# Designing a nanobody against phosphonopyruvate decarboxylase

This site on phosphonopyruvate decarboxylase from Alcaligenaceae posed a problem of mixed chemistry. Nonpolar side chains on helices and strands lay beside lysines, aspartates and exposed loop backbone, and covering such a surface means displacing water from oily and polar groups alike.

Target sequence: MASEVSDGTAGNWSQDVYNALKSQGVTVVAFVPDGGMKEIIDLCLADKDMKTIPLTNESEGPTLLAGCWLGGAKGCLIMQSTGVGNIINTASMSEVCQFPLLALVSWRSSWAEGNRWQVPMGQRCQDYFKMAGFHTMRVSDVQDAGPSVAAAAEQAFNTLNGVGVFFSQRVMGVKRFLR

Starting nanobody: QVQLVESGGGLVQAGGSLRLSCAVSGRTSSIQAMGWFRQAPGKEREFVAGIFWENGYTYVADSAKGRFTISRDNAKNSVYLQMDSLKPEDTALYYCAATTTAGLFNLSGRADYAYWGQGTQVTVSS

Structure prediction before any mutation:
């Protein structure tokens, strides 16, 4: 793979992720604002068949989405890796209560991180999710973004467990770090 | 319960700028999001831009992306639409709208907005 980062005109990774969420029947997207995920969030906001709602804190996500599942709706949480610590207790309820929890995580400290506040949780966030009973997947290449989200959603919704998809700054960061 | 009054419309030449204002009054603490919509003659009302009230996250429709900016002033209970690089196709009646839905809603979905202003006309001449 010689290409760097898609230019966003065709086959861009944000569109691929949105398409995967749509094809998997996701109709609720709960998010904490994140620059790396902005294009995905905006695509969801543009979709009139989705309810795309901001959270004040990631800890609100698991309980909101559990309620959506009980009401017959598939949901997705979009969050930052630093938010993983905020949701560990509520996320572990996915395993106990057998509701799915699909999380798309902007994985800080994964590629040329310049903000030291991001490093401790960024380095550990996947291990924390695994300890909470989550399966974790990493996306380090743009071409894998859509397929990984589709696979994660299928696993979460069919096996009723937590799945976290961690997007490397190598995928997300080129558009954000040039500012 | 919530009253919305738009202002700032007018006639402007293509390439020009306008700033629309929406004054918000009444039970403003119930507002979850605000949006700007527009309606050209013979067309349906379409979403232009929106802002979530609590955290200020904004979204602008593709037709206006890069040209229009939505913002708010909490002290004045006002929402603004800055429109730059105006084109004749931007000619429309512009409406300010609010949703007070406590649950899930769609920021770009007209059906989720319960309160509407009377509209302000924007006319862009070539």
């Amino acid at each position: 793979m010689a290409s760097e980062v898609s230019d966003g005109t065709a086959g861009n990774w944000s569109q691929d992720v949105y398409n995967a969420l749509k094809s998997q029947g996701v109709t609720v997207v709960a998010f904490v604002p994140d620059g790396g995920m902005k294009e995905i969030i905006d695509l969801c906001l543009a979709d009139k068949d989705m309810k795309t709602i901001p959270l004040t804190n990631e800890s609100e996500g698991p309980t909101l989405l559990a309620g959506c599942w009980l009401g017959g709706a598939k949901g997705c949480l979009i969050m930052q890796s630093t938010g993983v610590g905020n949701i560990i207790n509520t996320a572990s309820m996915s395993e106990v209560c057998q509701f799915p929890l699909l999380a798309l995580v902007s994985w800080r400290s994964s590629w040329a991180e310049g903000n030291r506040w991001q490093v401790p949780m960024g380095q550990r966030c996947q291990d924390y999710f695994k300890m909470a009973g989550f399966h974790t997947m990493r996306v380090s290449d743009v071409q894998d973004a859509g397929p990984s989200v589709a696979a994660a959603a299928e696993q979460a919704f069919n096996t009723l467990n937590g799945v976290g998809v961690f997007f490397s700054q190598r995928v997300m960061g080129v558009k954000r770090f040039l500012r | 319960q919530v009253q919305l009054v738009e202002s700032g419309g007018g006639l402007v030449q293509a390439g020009g700028s306008l700033r629309l204002s929406c004054a918000v009054s009444g039970r403003t603490s119930s507002i979850q999001a605000m949006g700007w919509f527009r309606q050209a003659p013979g067309k349906e009302r379409e979403f232009v831009a929106g802002i979530f009230w609590e955290n200020g996250y904004t979204y602008v429709a593709d037709s206006a992306k890069g040209r229009f900016t939505i913002s708010r002033d909490n002290a004045k209970n006002s929402v603004y639409l800055q429109m730059d690089s105006l084109k004749p196709e931007d000619t429309a009646l512009y409406y300010c709208a609010a949703t007070t839905t406590a649950g899930l809603f769609n920021l770009s979905g007209r059906a989720d907005y319960a309160y509407w202003g009377q509209g302000t006309q924007v006319t862009v001449s070539s």

All structures and binding outcomes here were computed, and none came from an assay. Numbering is sequential along each chain rather than by an antibody scheme. Each variant was made from, and compared with, the best design at that point, called the parent. All edits were in the binder.

## 1. Y59H+D112Q

The Y59H+D112Q variant, set against the parent, was predicted to be a far weaker binder. In CDR2, Y59 had rested against target helix residues D42, L45 and A46, while D112 in CDR3 formed a salt bridge with target K51. Histidine offers a smaller ring and glutamine lacks the charge. Either could have mattered, but the variant could not be placed reliably on the target.

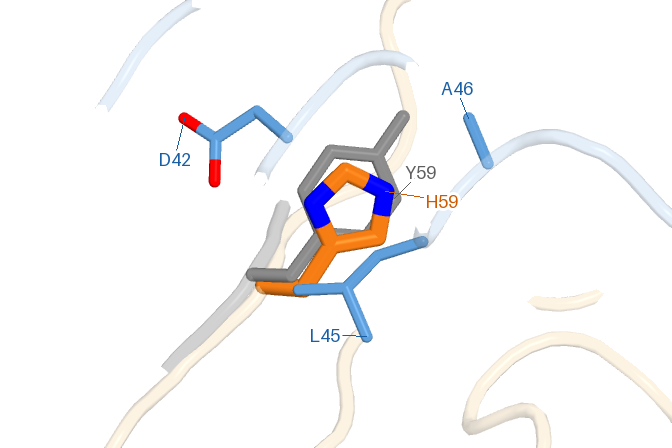
Y59H beside target D42, L45 and A46, with the old side chain in gray, the new one in orange and target residues in blue. These views use one predicted model apiece and draw its polar contacts as dashes; a bond that most other predictions lack is treated as absent in the text.

## 2. N55I

Against the target, N55I was predicted to perform better than the parent. The CDR2 asparagine had only grazed target P33 and P54, whereas isoleucine packed against both. Proline rings present mostly hydrocarbon, which probably suited a nonpolar neighbor better than an amide. N55I was carried forward.

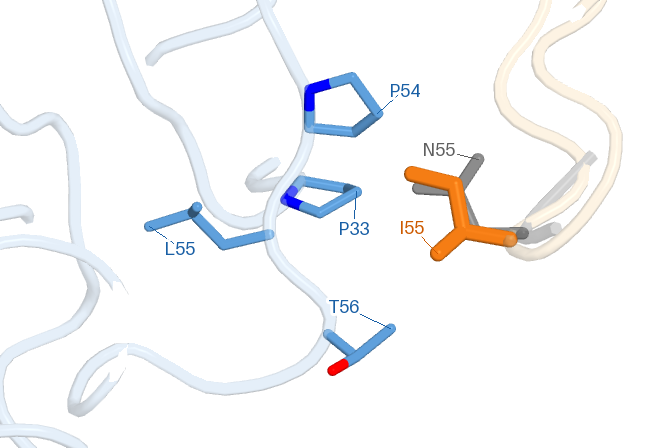
N55I with target P33, P54, L55 and T56.

## 3. Y57L+S108K

Y57L+S108K amounted to a large predicted setback. Y57 in CDR2 had covered target F31, P33, I41 and L45 and hydrogen-bonded to D42. S108 in CDR3 had bonded to the backbone of target L45. Leucine lacks tyrosine's ring and hydroxyl, and lysine adds length and charge, but no dependable pose emerged to show their effects.

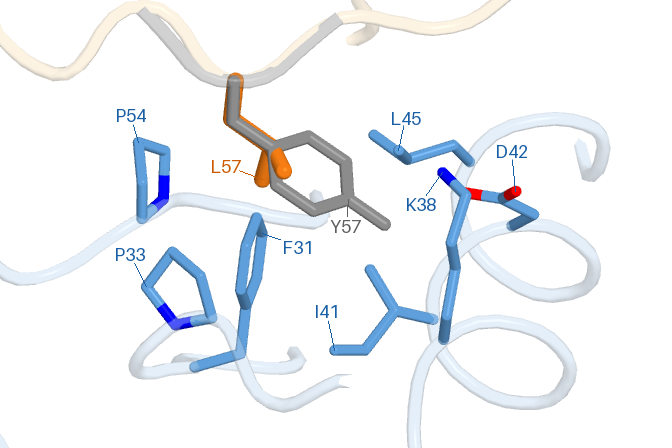
Y57L laid onto the parent's pose, with target residues including F31, P33, I41, D42 and L45.

## 4. T58R+T99I

T58R+T99I pushed predicted binding upward. Binder position 58 in CDR2 only brushed target K38 before and after, and position 99 in CDR3 had no lasting target contact in either form. Elsewhere, binder I55 gained packing with target T56, and binder L104 with target L64. An indirect adjustment of the loops was plausible, though neither edit could be credited alone. Both joined N55I in the parent.

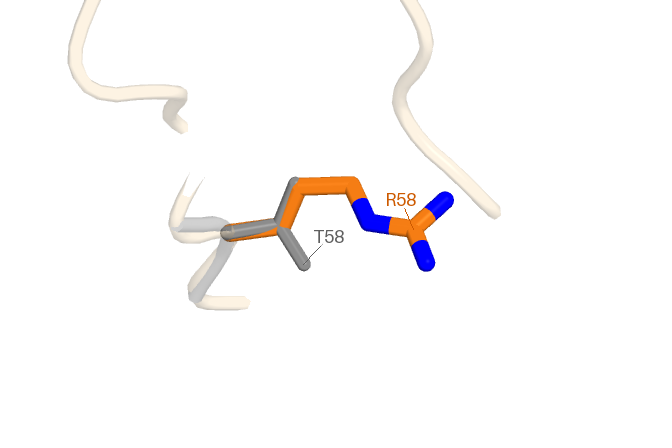
T58R, with no target residue near enough to be drawn.

## 5. L107R

Compared with the parent, L107R was modelled as a far weaker binder. The CDR3 leucine had lain against target L45, and with arginine no trustworthy arrangement of the complex was found. The likely cost was bringing a long, charged side chain into a hydrophobic contact.

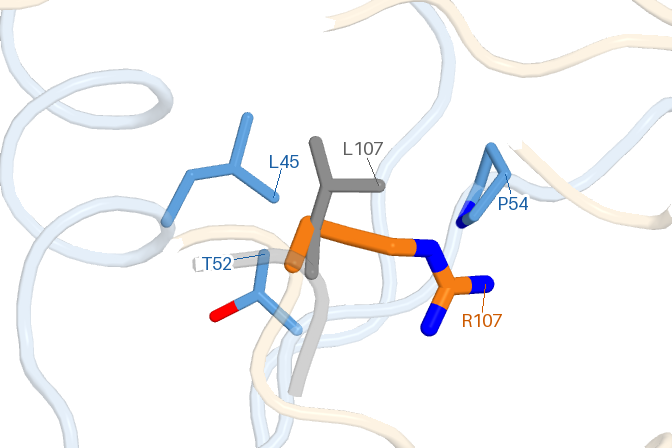
L107R with target L45, T52 and P54.

## 6. S108G

S108G performed on par with the parent in the prediction and was not kept. Serine's hydrogen bond to the target L45 backbone gave way to one between glycine's backbone and target K48. Packing was lost between binder I55 and target T56, and between binder N106 and target K48. The serine side chain appeared dispensable, perhaps because the new bond compensated.

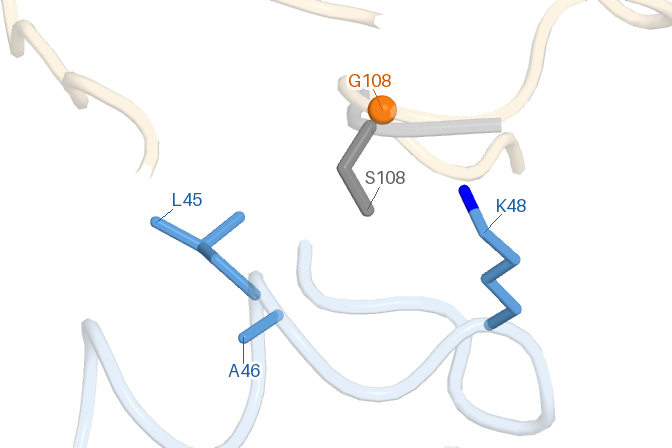
S108G with target L45, A46 and K48.

## 7. F52L

The computed verdict on F52L was a large setback. In CDR2, phenylalanine had spanned target L45 and P54; leucine kept P54 but exchanged L45 for F31. Binder L104 also lost target L64, and binder F105 lost target I53. New contacts from binder I55, F105 and S108 did not make up the difference. The broad ring may have helped seat both loops.

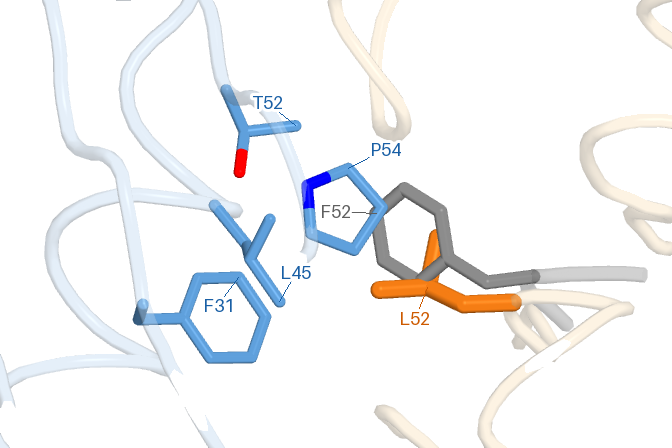
F52L with target F31, L45, T52 and P54.

## 8. F52H+L104I

F52H+L104I drove expected binding sharply downward. Binder F52 had contacted target L45 and P54, while L104 in CDR3 nestled among target V28, K51, I53 and L64. Histidine makes the ring more polar, and isoleucine branches closer to the backbone. Either might have spoiled the fit, but the variant's placement was too uncertain to tell.

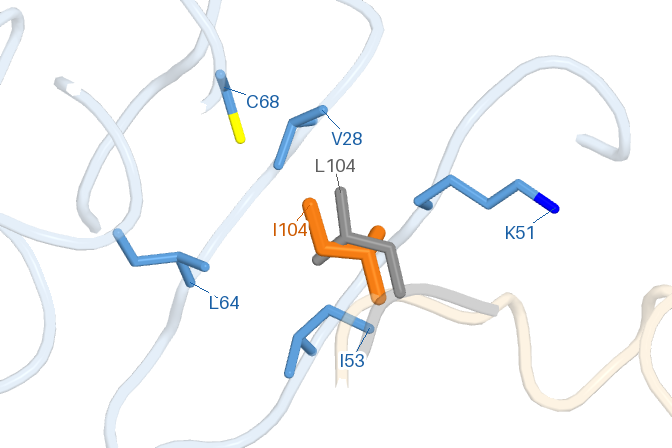
L104I with target V28, K51, I53, L64 and C68.

## 9. L104Y+L107F

Set against the parent, L104Y+L107F was a much weaker predicted binder. Y104 retained target V28, K51 and I53 and met T52 and C68 in place of L64, while F107 stayed against target L45. Despite gains elsewhere, binder F105 left target I53, and the salt bridge from binder D112 to target K51 disappeared. The added bulk may have displaced CDR3, with each edit's share unknown.

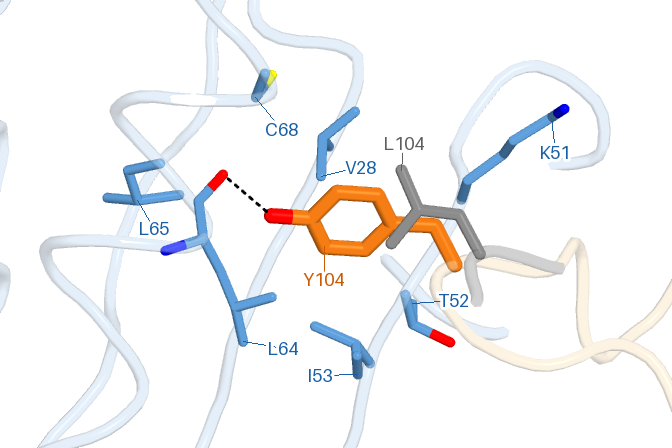
L104Y with target V28, K51, T52, I53, L64, L65 and C68.

## 10. R58S

R58S was predicted to perform about as well as the parent, which therefore kept R58. Serine, like arginine, scarcely reached target K38. Binder I55 lost target T56, and binder N106 lost its hydrogen bond to the target K48 backbone, at little apparent cost. This suggested that arginine's charge was unnecessary here.

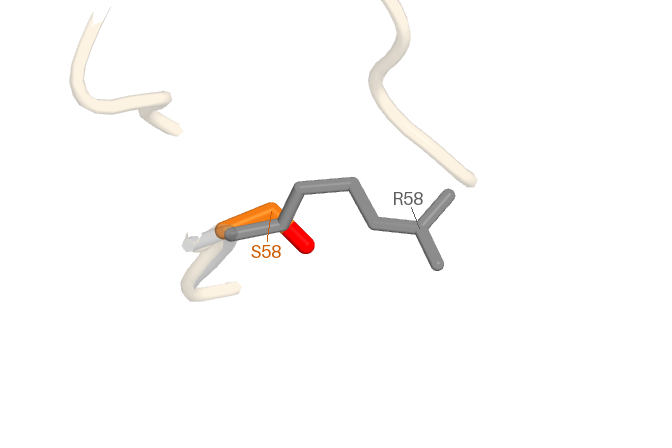
R58S, with no target residue close enough to appear.

## 11. I55D+S108N

For I55D+S108N, the prediction was a major setback. Aspartate kept isoleucine's contact with target P54 but not T56. Asparagine at 108 bonded to the backbone of target A46 instead of L45 and leaned on K48. A carboxylate beside proline was a plausible liability, consistent with N55I, although the paired edit prevented a firm assignment.

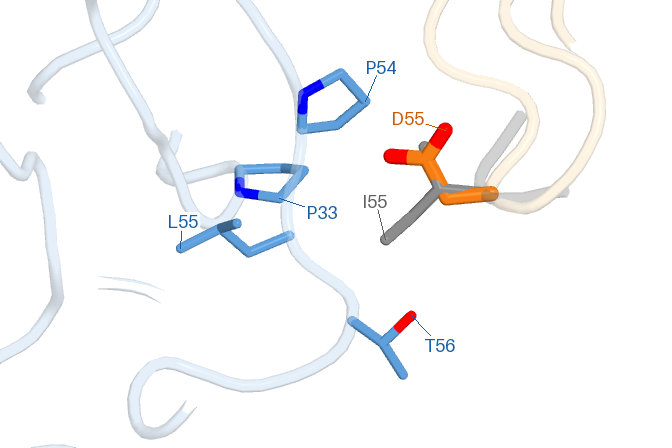
I55D with target P33, P54, L55 and T56.

## 12. D112K

D112K sent predicted binding steeply downward. Aspartate had paired with target K51, and the lysine variant had no credible docked structure. Reversing the charge presumably turned attraction into repulsion. The poor result for Y59H+D112Q, which also removed the negative charge, agreed with a role for this salt bridge.

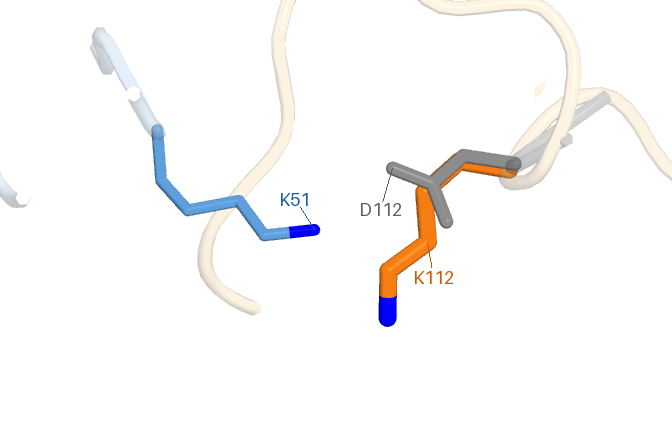
D112K laid onto the parent's pose, with target K51.

## 13. E54R+F105L

E54R+F105L was computed to be a weaker binder than the parent. Binder position 54 in CDR2 only skimmed target T56 with either side chain. In CDR3, F105's packing against target I53 was replaced by hydrogen bonding from the L105 backbone to target T52. Other contacts shifted, including the loss of target L64 by binder L104. Backbone bonding may not have repaid the lost packing, but the charge reversal could also have contributed.

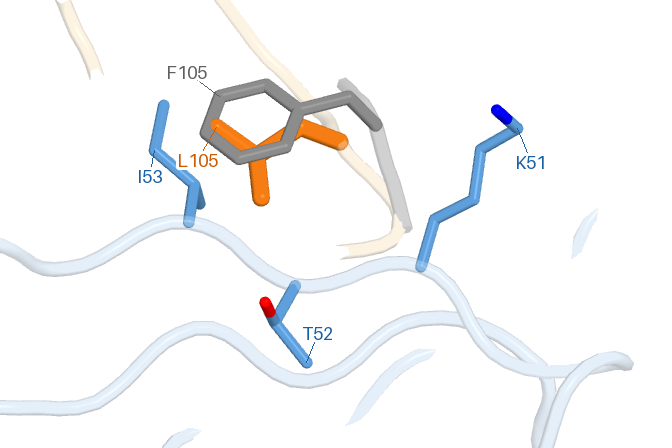
F105L with target K51, T52 and I53.

## 14. F105W+S108M

Against the target, F105W+S108M was expected to perform far worse than the parent. Tryptophan kept target I53 and added P54, while methionine touched target A46 without serine's hydrogen bond. Binder Y59, L104 and N106 lost their packing with target A46, L64 and K48, respectively, although binder F52 and I55 gained target F31. Since glycine had been tolerated at 108, crowding by one or both larger residues seemed likelier than the missing bond as a cause.

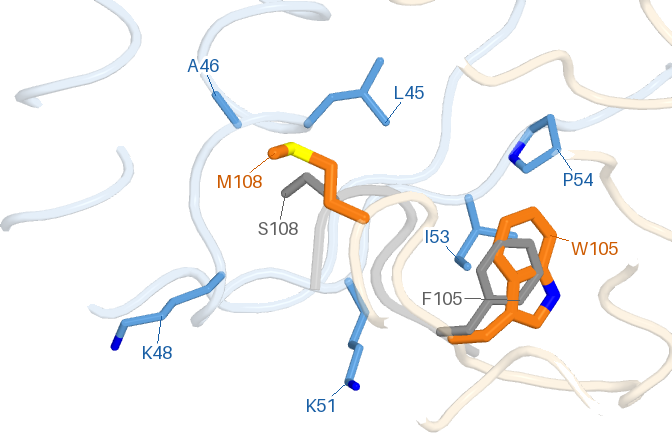
F105W+S108M with target L45, A46, K48, K51, I53 and P54.

## 15. Y57M

Y57M came out as a predicted setback. Methionine retained target F31 but gave up tyrosine's packing with P33, I41 and L45 and its hydrogen bond to D42. Binder L107 also lost target L45, and binder N106 lost its bond to the target K48 backbone. A flexible thioether apparently could not replace a flat ring with a polar tip.

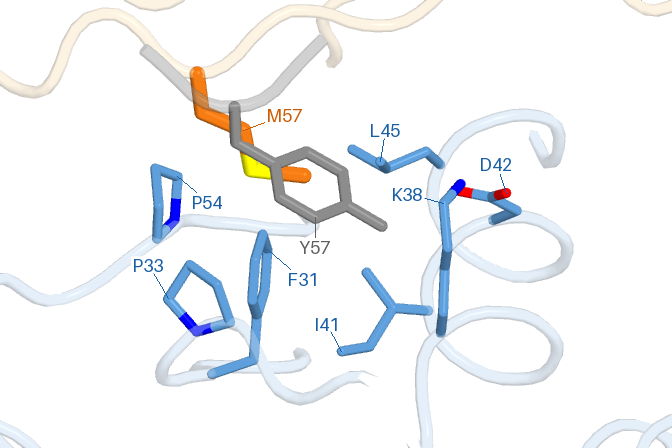
Y57M with target residues including F31, P33, I41, D42 and L45.

## The final design and what the target favored

The best design was N55I+T58R+T99I. It was predicted to bind far better than the starting nanobody, and its interface was modelled with confidence.

Final sequence: QVQLVESGGGLVQAGGSLRLSCAVSGRTSSIQAMGWFRQAPGKEREFVAGIFWEIGYRYVADSAKGRFTISRDNAKNSVYLQMDSLKPEDTALYYCAAITTAGLFNLSGRADYAYWGQGTQVTVSS

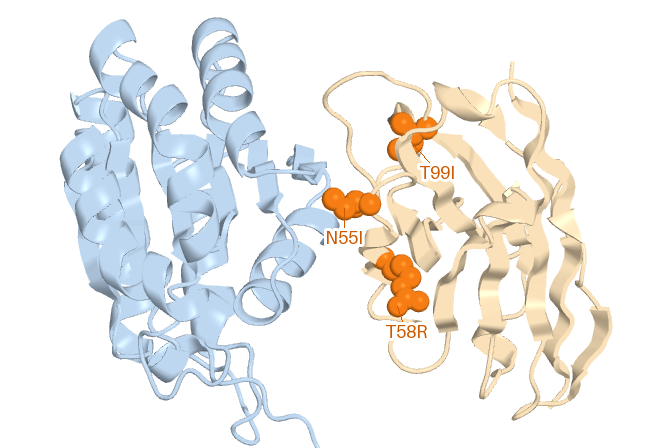
The final complex, with the target in pale blue, the binder in pale orange and side chains differing from the start as orange spheres.

In the binder's CDR2, the predictions favored aromatic residues around target L45: phenylalanine at 52, tyrosine at 57 with its hydrogen bond to target D42 and, less certainly, tyrosine at 59. At binder position 55 they favored nonpolar isoleucine beside target P54, while binder position 58 accepted arginine or serine.

In CDR3, they favored leucine at 107 against target L45 and a negative charge at 112 opposite target K51. Binder L104 and F105 covered the strand surface around target I53, though both were changed only in paired edits. Binder N106 bonded to the backbone of target D47, K48 and M50 and was never varied. Small residues, serine or glycine, suited binder position 108.

The predictions argued against replacing the binder's rings at 52 or 57 and against positive charge at 107 or 112. More tentatively, they disfavored negative charge at 55 and added bulk along the contacting stretch of CDR3, even when it brought new contacts.